User: How can a nanobody grip a surface where exposed hydrophobic side chains lie among lysines, arginines and an aspartate? The target is an ATP-dependent DNA helicase from an unclassified Synechococcus, possibly just one domain.

Target: MMDRVLRQLANWPMSKVDLSRGLGQKTVSGQLNKVIRLLLADGSIGYTIPAKPRSRLQRYRLTDKGRGAVRQRRNMDASREETP

Starting nanobody: QVQLQESGGGLVQAGGSLRLSCAASGSISSGDTLGWYRQAPGKQRELVAVIVSGETDYADSVKGRFTISRDNAKNTVYLQMDSLRPEDTAVYYCNALLSRYYDADYWGQGTQVTVSS

Predicted structure:
């Protein structure tokens, strides 16, 4: 789940509802809430409006660290060998 | 890189109106978070208004009196301030947060607004 959240945010900032929908969930799950908290604490994502945390316009966004994590995983996937 | 330049500040009587402008030199998109903040002497800087993709939000203290807007063709953000009160006296700052960069937070130098009773 963490990986899919990061990949979605690589396109543009998303609300929690947007992220839930992109994961194929009908409602925001407790697991998604926990992943978001971990990514915020880790510094991989941040807020677009930190001065008003409860703003209805609030979205999550990748930080430079989060973008690095997405890029590193893409490089690992692209460099994985296929045996004939 | 983005540079922001505020204008339109000044002295105005209570109940009056003032329009602030923030001209951006550089690429900003509709998905970027643009806002106005203010700082009164001895106080912390506070959010006044924010606009993202044409949608707006405001601090409770200014809701119904202030209007943020954006002209994409002019690359400019506005703050229309009506029914001004002495407590609105502050330096007003324009802010741009680019959606692709957490640390790409751009600020203008500020414009003074003074509301006399």
């Amino acid at each position: 789940m963490m990986d899919r959240v990061l990949r979605q945010l690589a396109n543009w900032p998303m609300s929690k509802v947007d992220l839930s929908r992109g994961l194929g969930q009908k409602t925001v799950s407790g697991q998604l809430n926990k992943v978001i908290r971990l990514l915020l604490a880790d510094g991989s994502i941040g807020y677009t409006i930190p001065a008003k945390p409860r703003s209805r316009l609030q979205r999550y966004r990748l930080t430079d660290k989060g973008r690095g994590a997405v890029r590193q995983r893409r490089n690992m996937d692209a460099s994985r060998e296929e045996t004939p | 890189q983005v540079q922001l330049q505020e204008s339109g500040g000044g002295l105005v009587q209570a109940g009056g109106s003032l329009r602030l402008s923030c001209a951006a030199s550089g690429s900003i998109s509709s998905g970027d978070t643009l806002g106005w903040y203010r700082q009164a002497p001895g106080k912390q800087r506070e959010l006044v208004a924010v606009i993202v993709s044409g949608e707006t939000d405001y601090a409770d203290s200014v809701k119904g009196r202030f209007t943020i807007s954006r002209d994409n063709a002019k690359n400019t953000v506005y703050l229309q301030m009506d029914s001004l009160r002495p407590e609105d006296t502050a330096v007003y700052y324009c802010n741009a947060l680019l959606s692709r960069y957490y640390d790409a937070d751009y600020w203008g130098q500020g414009t003074q607004v003074t509301v006399s009773s």

Expert: It has to cover the greasy patches while giving nearby charges a partner or access to water. Every structure and binding effect here comes from computation, with nothing measured. Numbering is sequential along each chain, and the parent sequence means the best design so far.

User: What does changing the binder's Thr33 to Asn do?

Expert: Predicted affinity decreases. In CDR1, Thr33 rests against target Ile49, which may suit the more polar asparagine poorly, but the mutant cannot be placed reliably enough to tell.

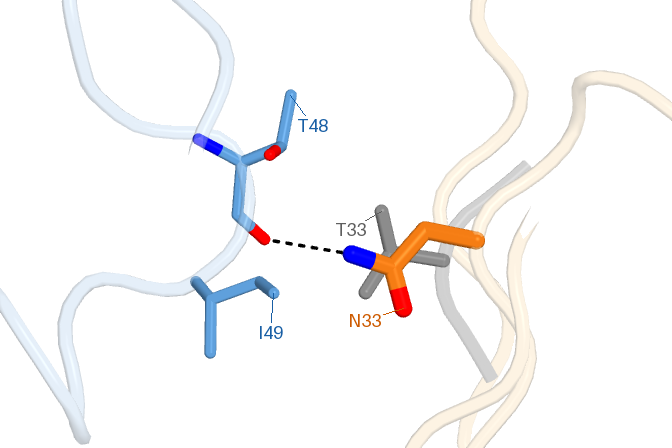
Thr33 to Asn near target Thr48 and Ile49, with the old side chain gray, the new orange and the target blue. In every panel, a dashed line is a polar contact in that particular model; a bond that most other predictions lack is treated as absent in the text.

User: What about Tyr58 to Glu, Leu97 to Ala and Ser99 to His?

Expert: Predicted affinity is about level, so the parent sequence stays. In CDR3, His99 adds contact with target Trp12, while Ala97 loses target Arg61, which pairs with binder Asp105. In CDR2, position 58 loses its backbone hydrogen bond to target Lys52. Gains and losses may cancel.

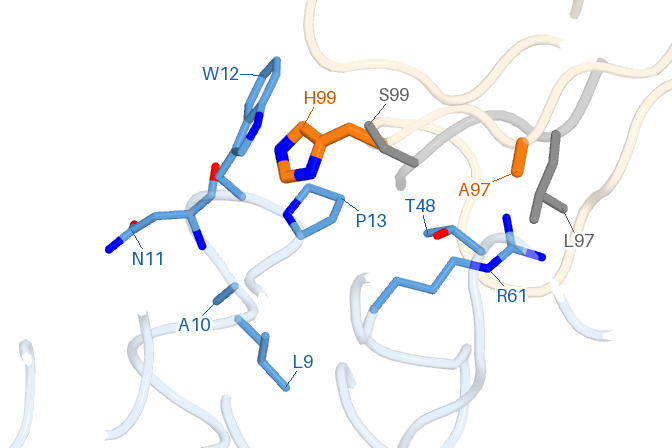
Ser99 to His and Leu97 to Ala near target Trp12, Pro13, Thr48 and Arg61.

User: And Gly31 to Arg, Val52 to Leu and Leu97 to Val?

Expert: Predicted affinity increases, making this mutant the parent sequence. Arg31 reaches target Trp12, and the longer Leu52 touches target Arg59 as well as Leu57. Val97 retains the old contacts, and binder Asp105 forms a salt bridge with target Arg61. Wider coverage plausibly helps, though the edits share the credit.

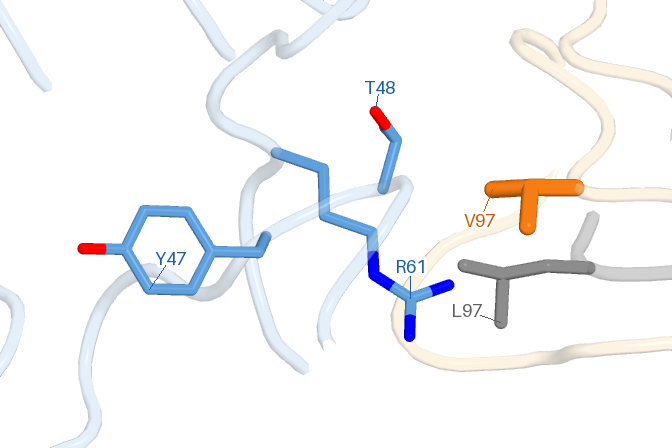
Leu97 to Val near target Tyr47, Thr48 and Arg61.

User: How does Ser99 to Lys fare?

Expert: It decreases predicted affinity. Position 99 moves from target Pro13 to Trp12, and binder Tyr102 loses its hydrogen bond to the backbone of target Ala10. The long, charged side chain may unsettle CDR3.

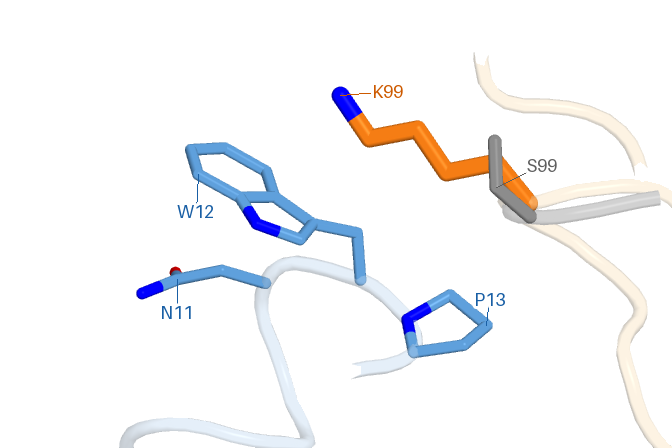
Ser99 to Lys near target Asn11, Trp12 and Pro13.

User: What if Asp103 changes to Thr?

Expert: Predicted affinity is essentially unchanged, and the edit is not kept. Threonine replaces a like-charge encounter with target Asp64 by a hydrogen bond. That looks favorable, but binder Lys63 now approaches target Lys52, perhaps offsetting it.

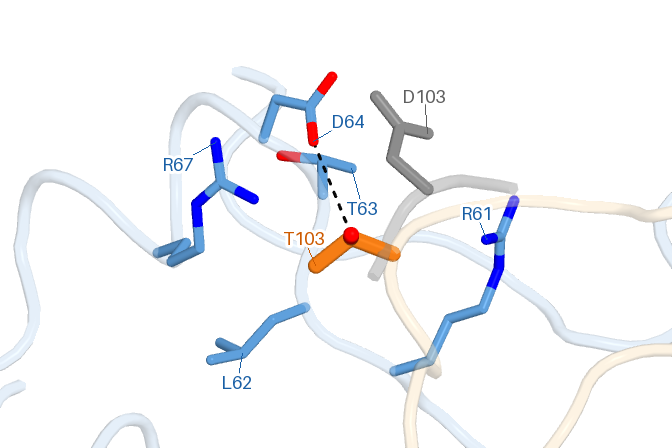
Asp103 to Thr near target Thr63, Asp64 and Arg67.

User: And Ser99 to Lys, Asp103 to Thr and Asp105 to Tyr together?

Expert: Predicted affinity decreases. Tyr105 trades the salt bridge with target Arg61 for packing against Thr48, Pro50 and Arg61. Thr103 sits by target Pro13 instead of Asp64, and binder Tyr102 loses target Ala10, echoing the disturbance with Lys99 alone.

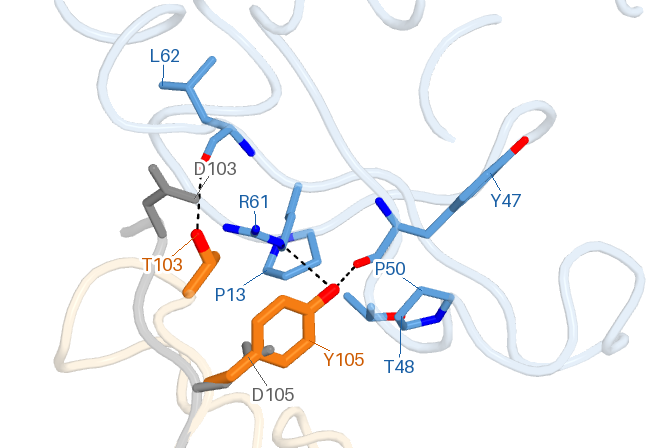
Asp103 to Thr and Asp105 to Tyr near target Pro13, Tyr47 and Arg61, with the old binder overlaid on the new pose.

User: What about Leu34 to Ile, Asp103 to Thr and Asp105 to Tyr?

Expert: Predicted affinity increases, and all three enter the parent sequence. Tyr105 lies against target Thr48, Pro50 and Arg61, hydrogen bonding to Arg61 and the Tyr47 backbone. Thr103 bonds to target Asp64, and binder Tyr102 gains target Trp12 and Pro13, though Arg31 slips off Trp12. Ile34 makes no lasting target contact. Tyrosine's ring and hydroxyl seem suited to this mixed patch, but its effect is not isolated.

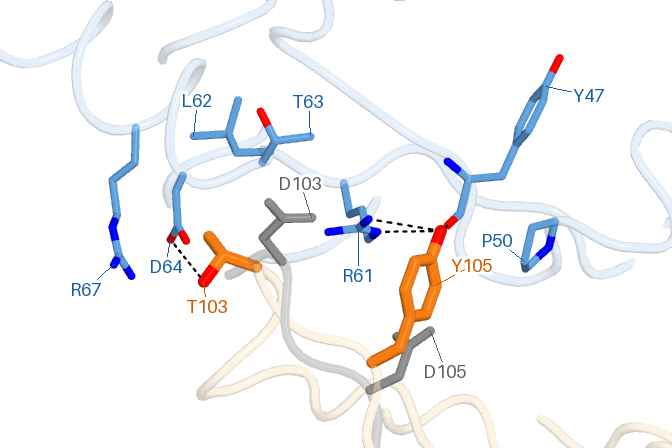
Asp103 to Thr and Asp105 to Tyr near target Tyr47, Pro50, Arg61 and Asp64.

User: What does Thr103 to Val do?

Expert: Predicted affinity decreases. The backbone bond to target Arg61 survives, but contacts with Thr63, Asp64 and Arg67 disappear. Valine is about threonine's size with a methyl replacing the hydroxyl, suggesting that the hydrogen bond to Asp64 helps seat this loop.

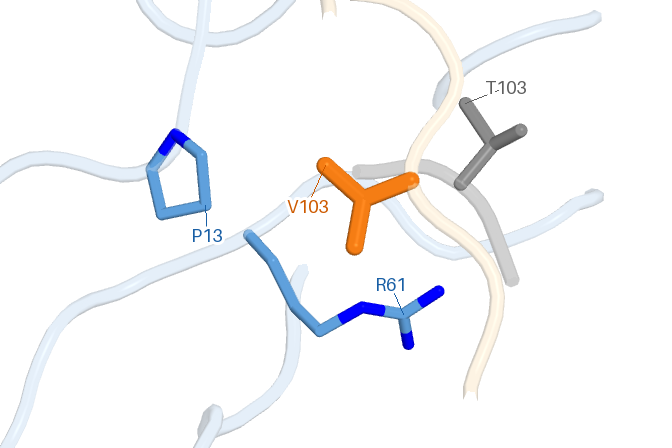
Thr103 to Val near target Pro13 and Arg61, with the old binder overlaid on the new pose.

User: And Tyr58 to Ile?

Expert: This edit increases predicted affinity and is carried forward. Position 58 gives up its backbone bond to target Lys52, while binder Asp57 settles against that lysine and Arg31 regains target Trp12. Ile58 itself has no stable target contact, so the benefit may be indirect; the contacts do not clearly explain it.

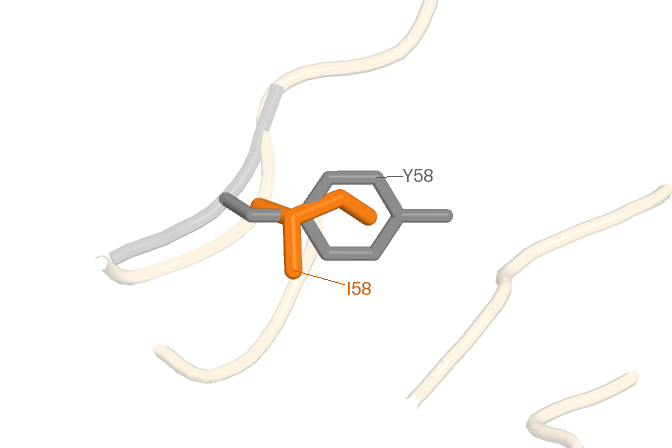
Tyr58 to Ile, with no target residue close enough to draw.

User: How about Val50 to Ser, Thr103 to Val and Tyr105 to Ser?

Expert: Together they decrease predicted affinity. Ser50 only grazes target Ile49, which valine covers, Val103 loses threonine's hydrogen bonds, and Ser105 holds none of tyrosine's contacts. Any of these losses could contribute.

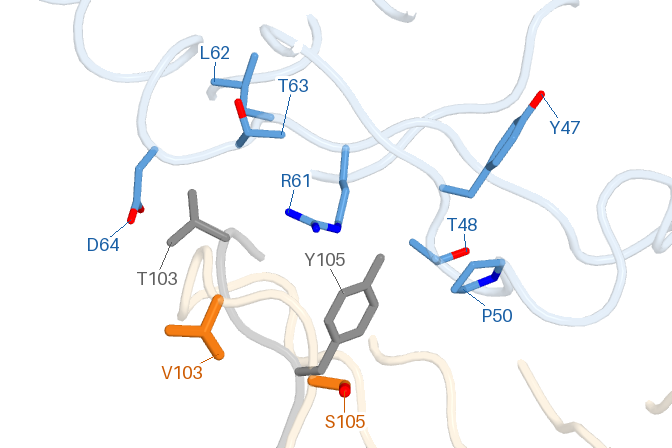
Thr103 to Val and Tyr105 to Ser near target Tyr47, Arg61 and Asp64.

User: What about Arg31 to Asn, Val50 to Leu and Glu55 to Gln?

Expert: Predicted affinity decreases sharply. In the parent sequence, these positions meet target Trp12, Ile49 and Arg56 respectively. Glutamine cannot keep the salt bridge to Arg56, and leucine might crowd Ile49, but without a dependable modelled arrangement this is conjecture.

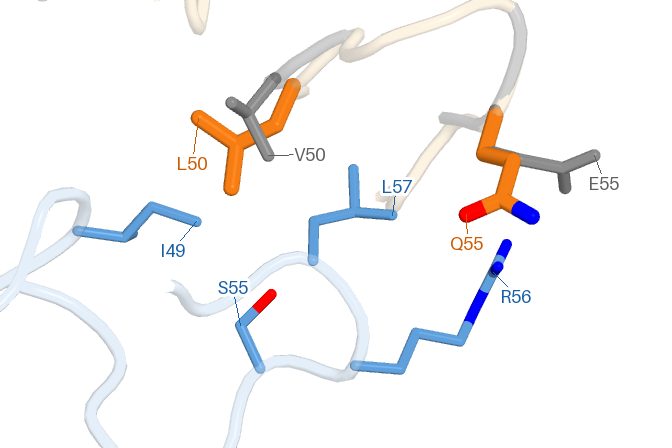
Val50 to Leu and Glu55 to Gln near target Ile49, Arg56 and Leu57.

User: And Leu52 to Tyr, Glu55 to Asp and Tyr105 to Ala?

Expert: There is a large decrease in predicted affinity. Tyr52 keeps leucine's partners, but Asp55 loses the salt bridge to target Arg56, probably because it is shorter. Ala105 loses tyrosine's contacts, and binder Tyr102 leaves target Trp12 and Pro13.

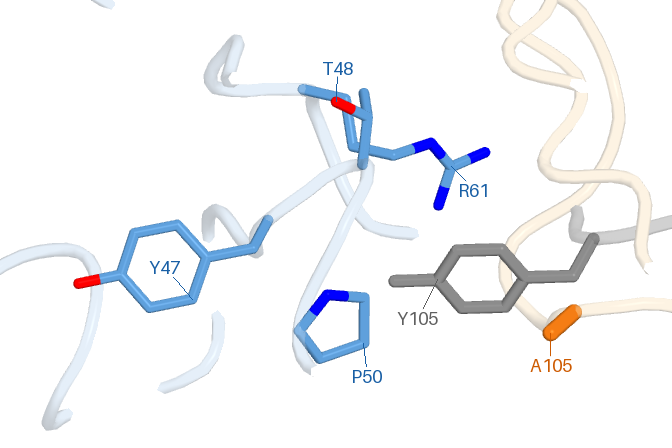
Tyr105 to Ala near target Tyr47, Thr48, Pro50 and Arg61.

User: What follows from Val97 to Thr, Tyr102 to Phe and Tyr105 to Gly?

Expert: Predicted affinity decreases steeply. Thr97 still touches target Thr48, but Phe102, lacking the hydroxyl, no longer bonds to the backbone of target Ala10. Gly105 offers no side chain, and binder Thr103 loses target Asp64, suggesting that much of CDR3 loosens.

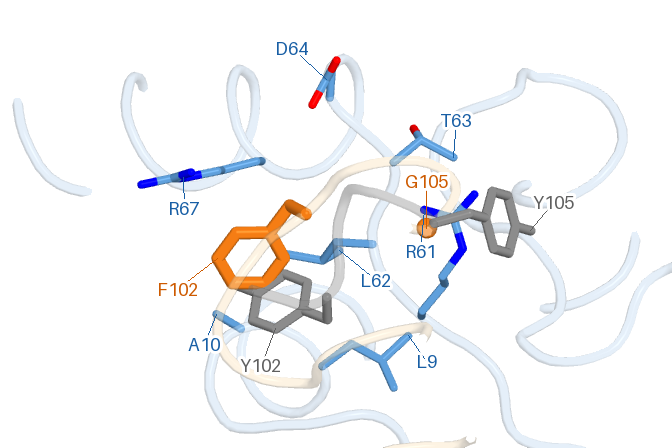
Tyr102 to Phe and Tyr105 to Gly near target Ala10, Arg61 and Arg67.

User: What if Arg31 returns to Gly?

Expert: Predicted affinity decreases. The contact with target Trp12 vanishes, and new contacts elsewhere apparently do not compensate. This single edit supports a role for arginine's long side chain against the indole ring.

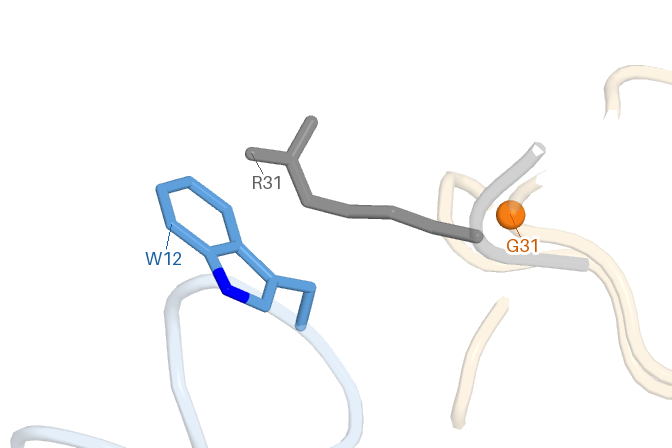
Arg31 to Gly near target Trp12.

User: How do Ser99 to Tyr, Tyr102 to Lys and Thr103 to Asn fare?

Expert: They greatly decrease predicted affinity. Tyr99 touches target Trp12, but Lys102 retains only target Arg67 from tyrosine's broad footprint, and Asn103 loses target Asp64. A flexible cation probably substitutes poorly for a ring among hydrophobic and basic residues.

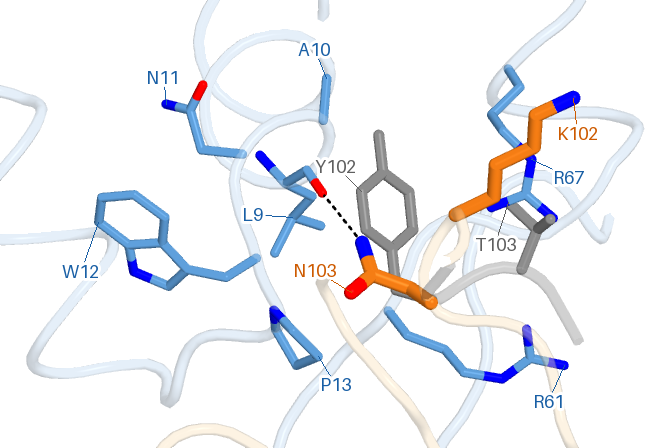
Tyr102 to Lys and Thr103 to Asn near target Pro13, Arg61 and Arg67, with the old binder overlaid on the new pose.

User: And Val50 to Met, Thr103 to Arg and Tyr105 to Arg?

Expert: Predicted affinity decreases markedly. The mutant has no trustworthy placement, so its contacts are unknown. Arginines replacing the partners of target Arg61 and Arg67 could repel them, and methionine may fit target Ile49 less well than valine.

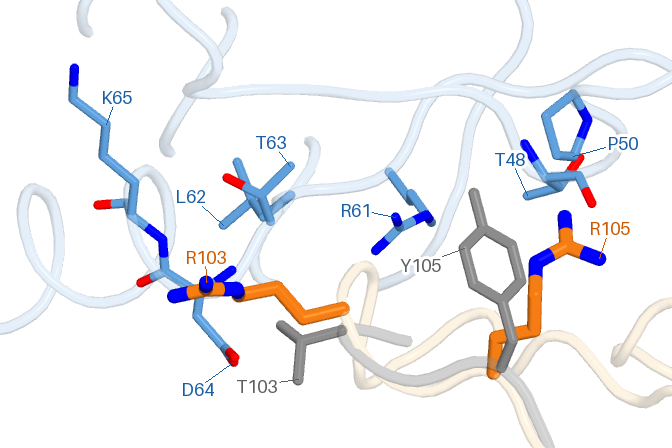
Thr103 to Arg and Tyr105 to Arg near target Thr48, Arg61 and Asp64, with the mutant overlaid on the parent sequence's pose.

User: Which design comes out best overall?

Expert: The one carrying Arg31, Ile34, Leu52, Ile58, Val97, Thr103 and Tyr105. Its predicted affinity is far above the starting nanobody's, with moderate confidence in the modelled interface.

Final nanobody: QVQLQESGGGLVQAGGSLRLSCAASGSISSRDTIGWYRQAPGKQRELVAVILSGETDIADSVKGRFTISRDNAKNTVYLQMDSLRPEDTAVYYCNAVLSRYYTAYYWGQGTQVTVSS

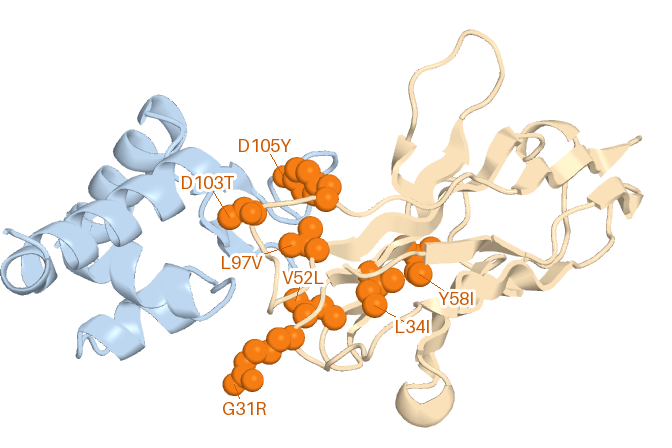
The final complex, with the target pale blue, the binder pale orange and changed side chains as orange spheres.

User: What does this target want from a binder?

Expert: In CDR3, the predictions favor side chains that both pack and hydrogen bond: Tyr102 by target Ala10 and Trp12, Thr103 by target Asp64, and Tyr105 across target Thr48, Pro50 and Arg61. In CDR1, they favor Arg31 on target Trp12 and Thr33 on target Ile49. CDR2 supplies aliphatic Val50 and Leu52 for target Ile49 and Leu57, plus acidic Glu55 and Asp57 for target Arg56 and Lys52.

Single edits support binder Arg31, Thr33, Ile58 and threonine over valine at 103; the rest is inferred from contacts and combined edits. The predictions disfavor lysine at 99, along with combinations that shrink Tyr105, replace Tyr102, shorten or neutralize Glu55, or add positive charge to CDR3.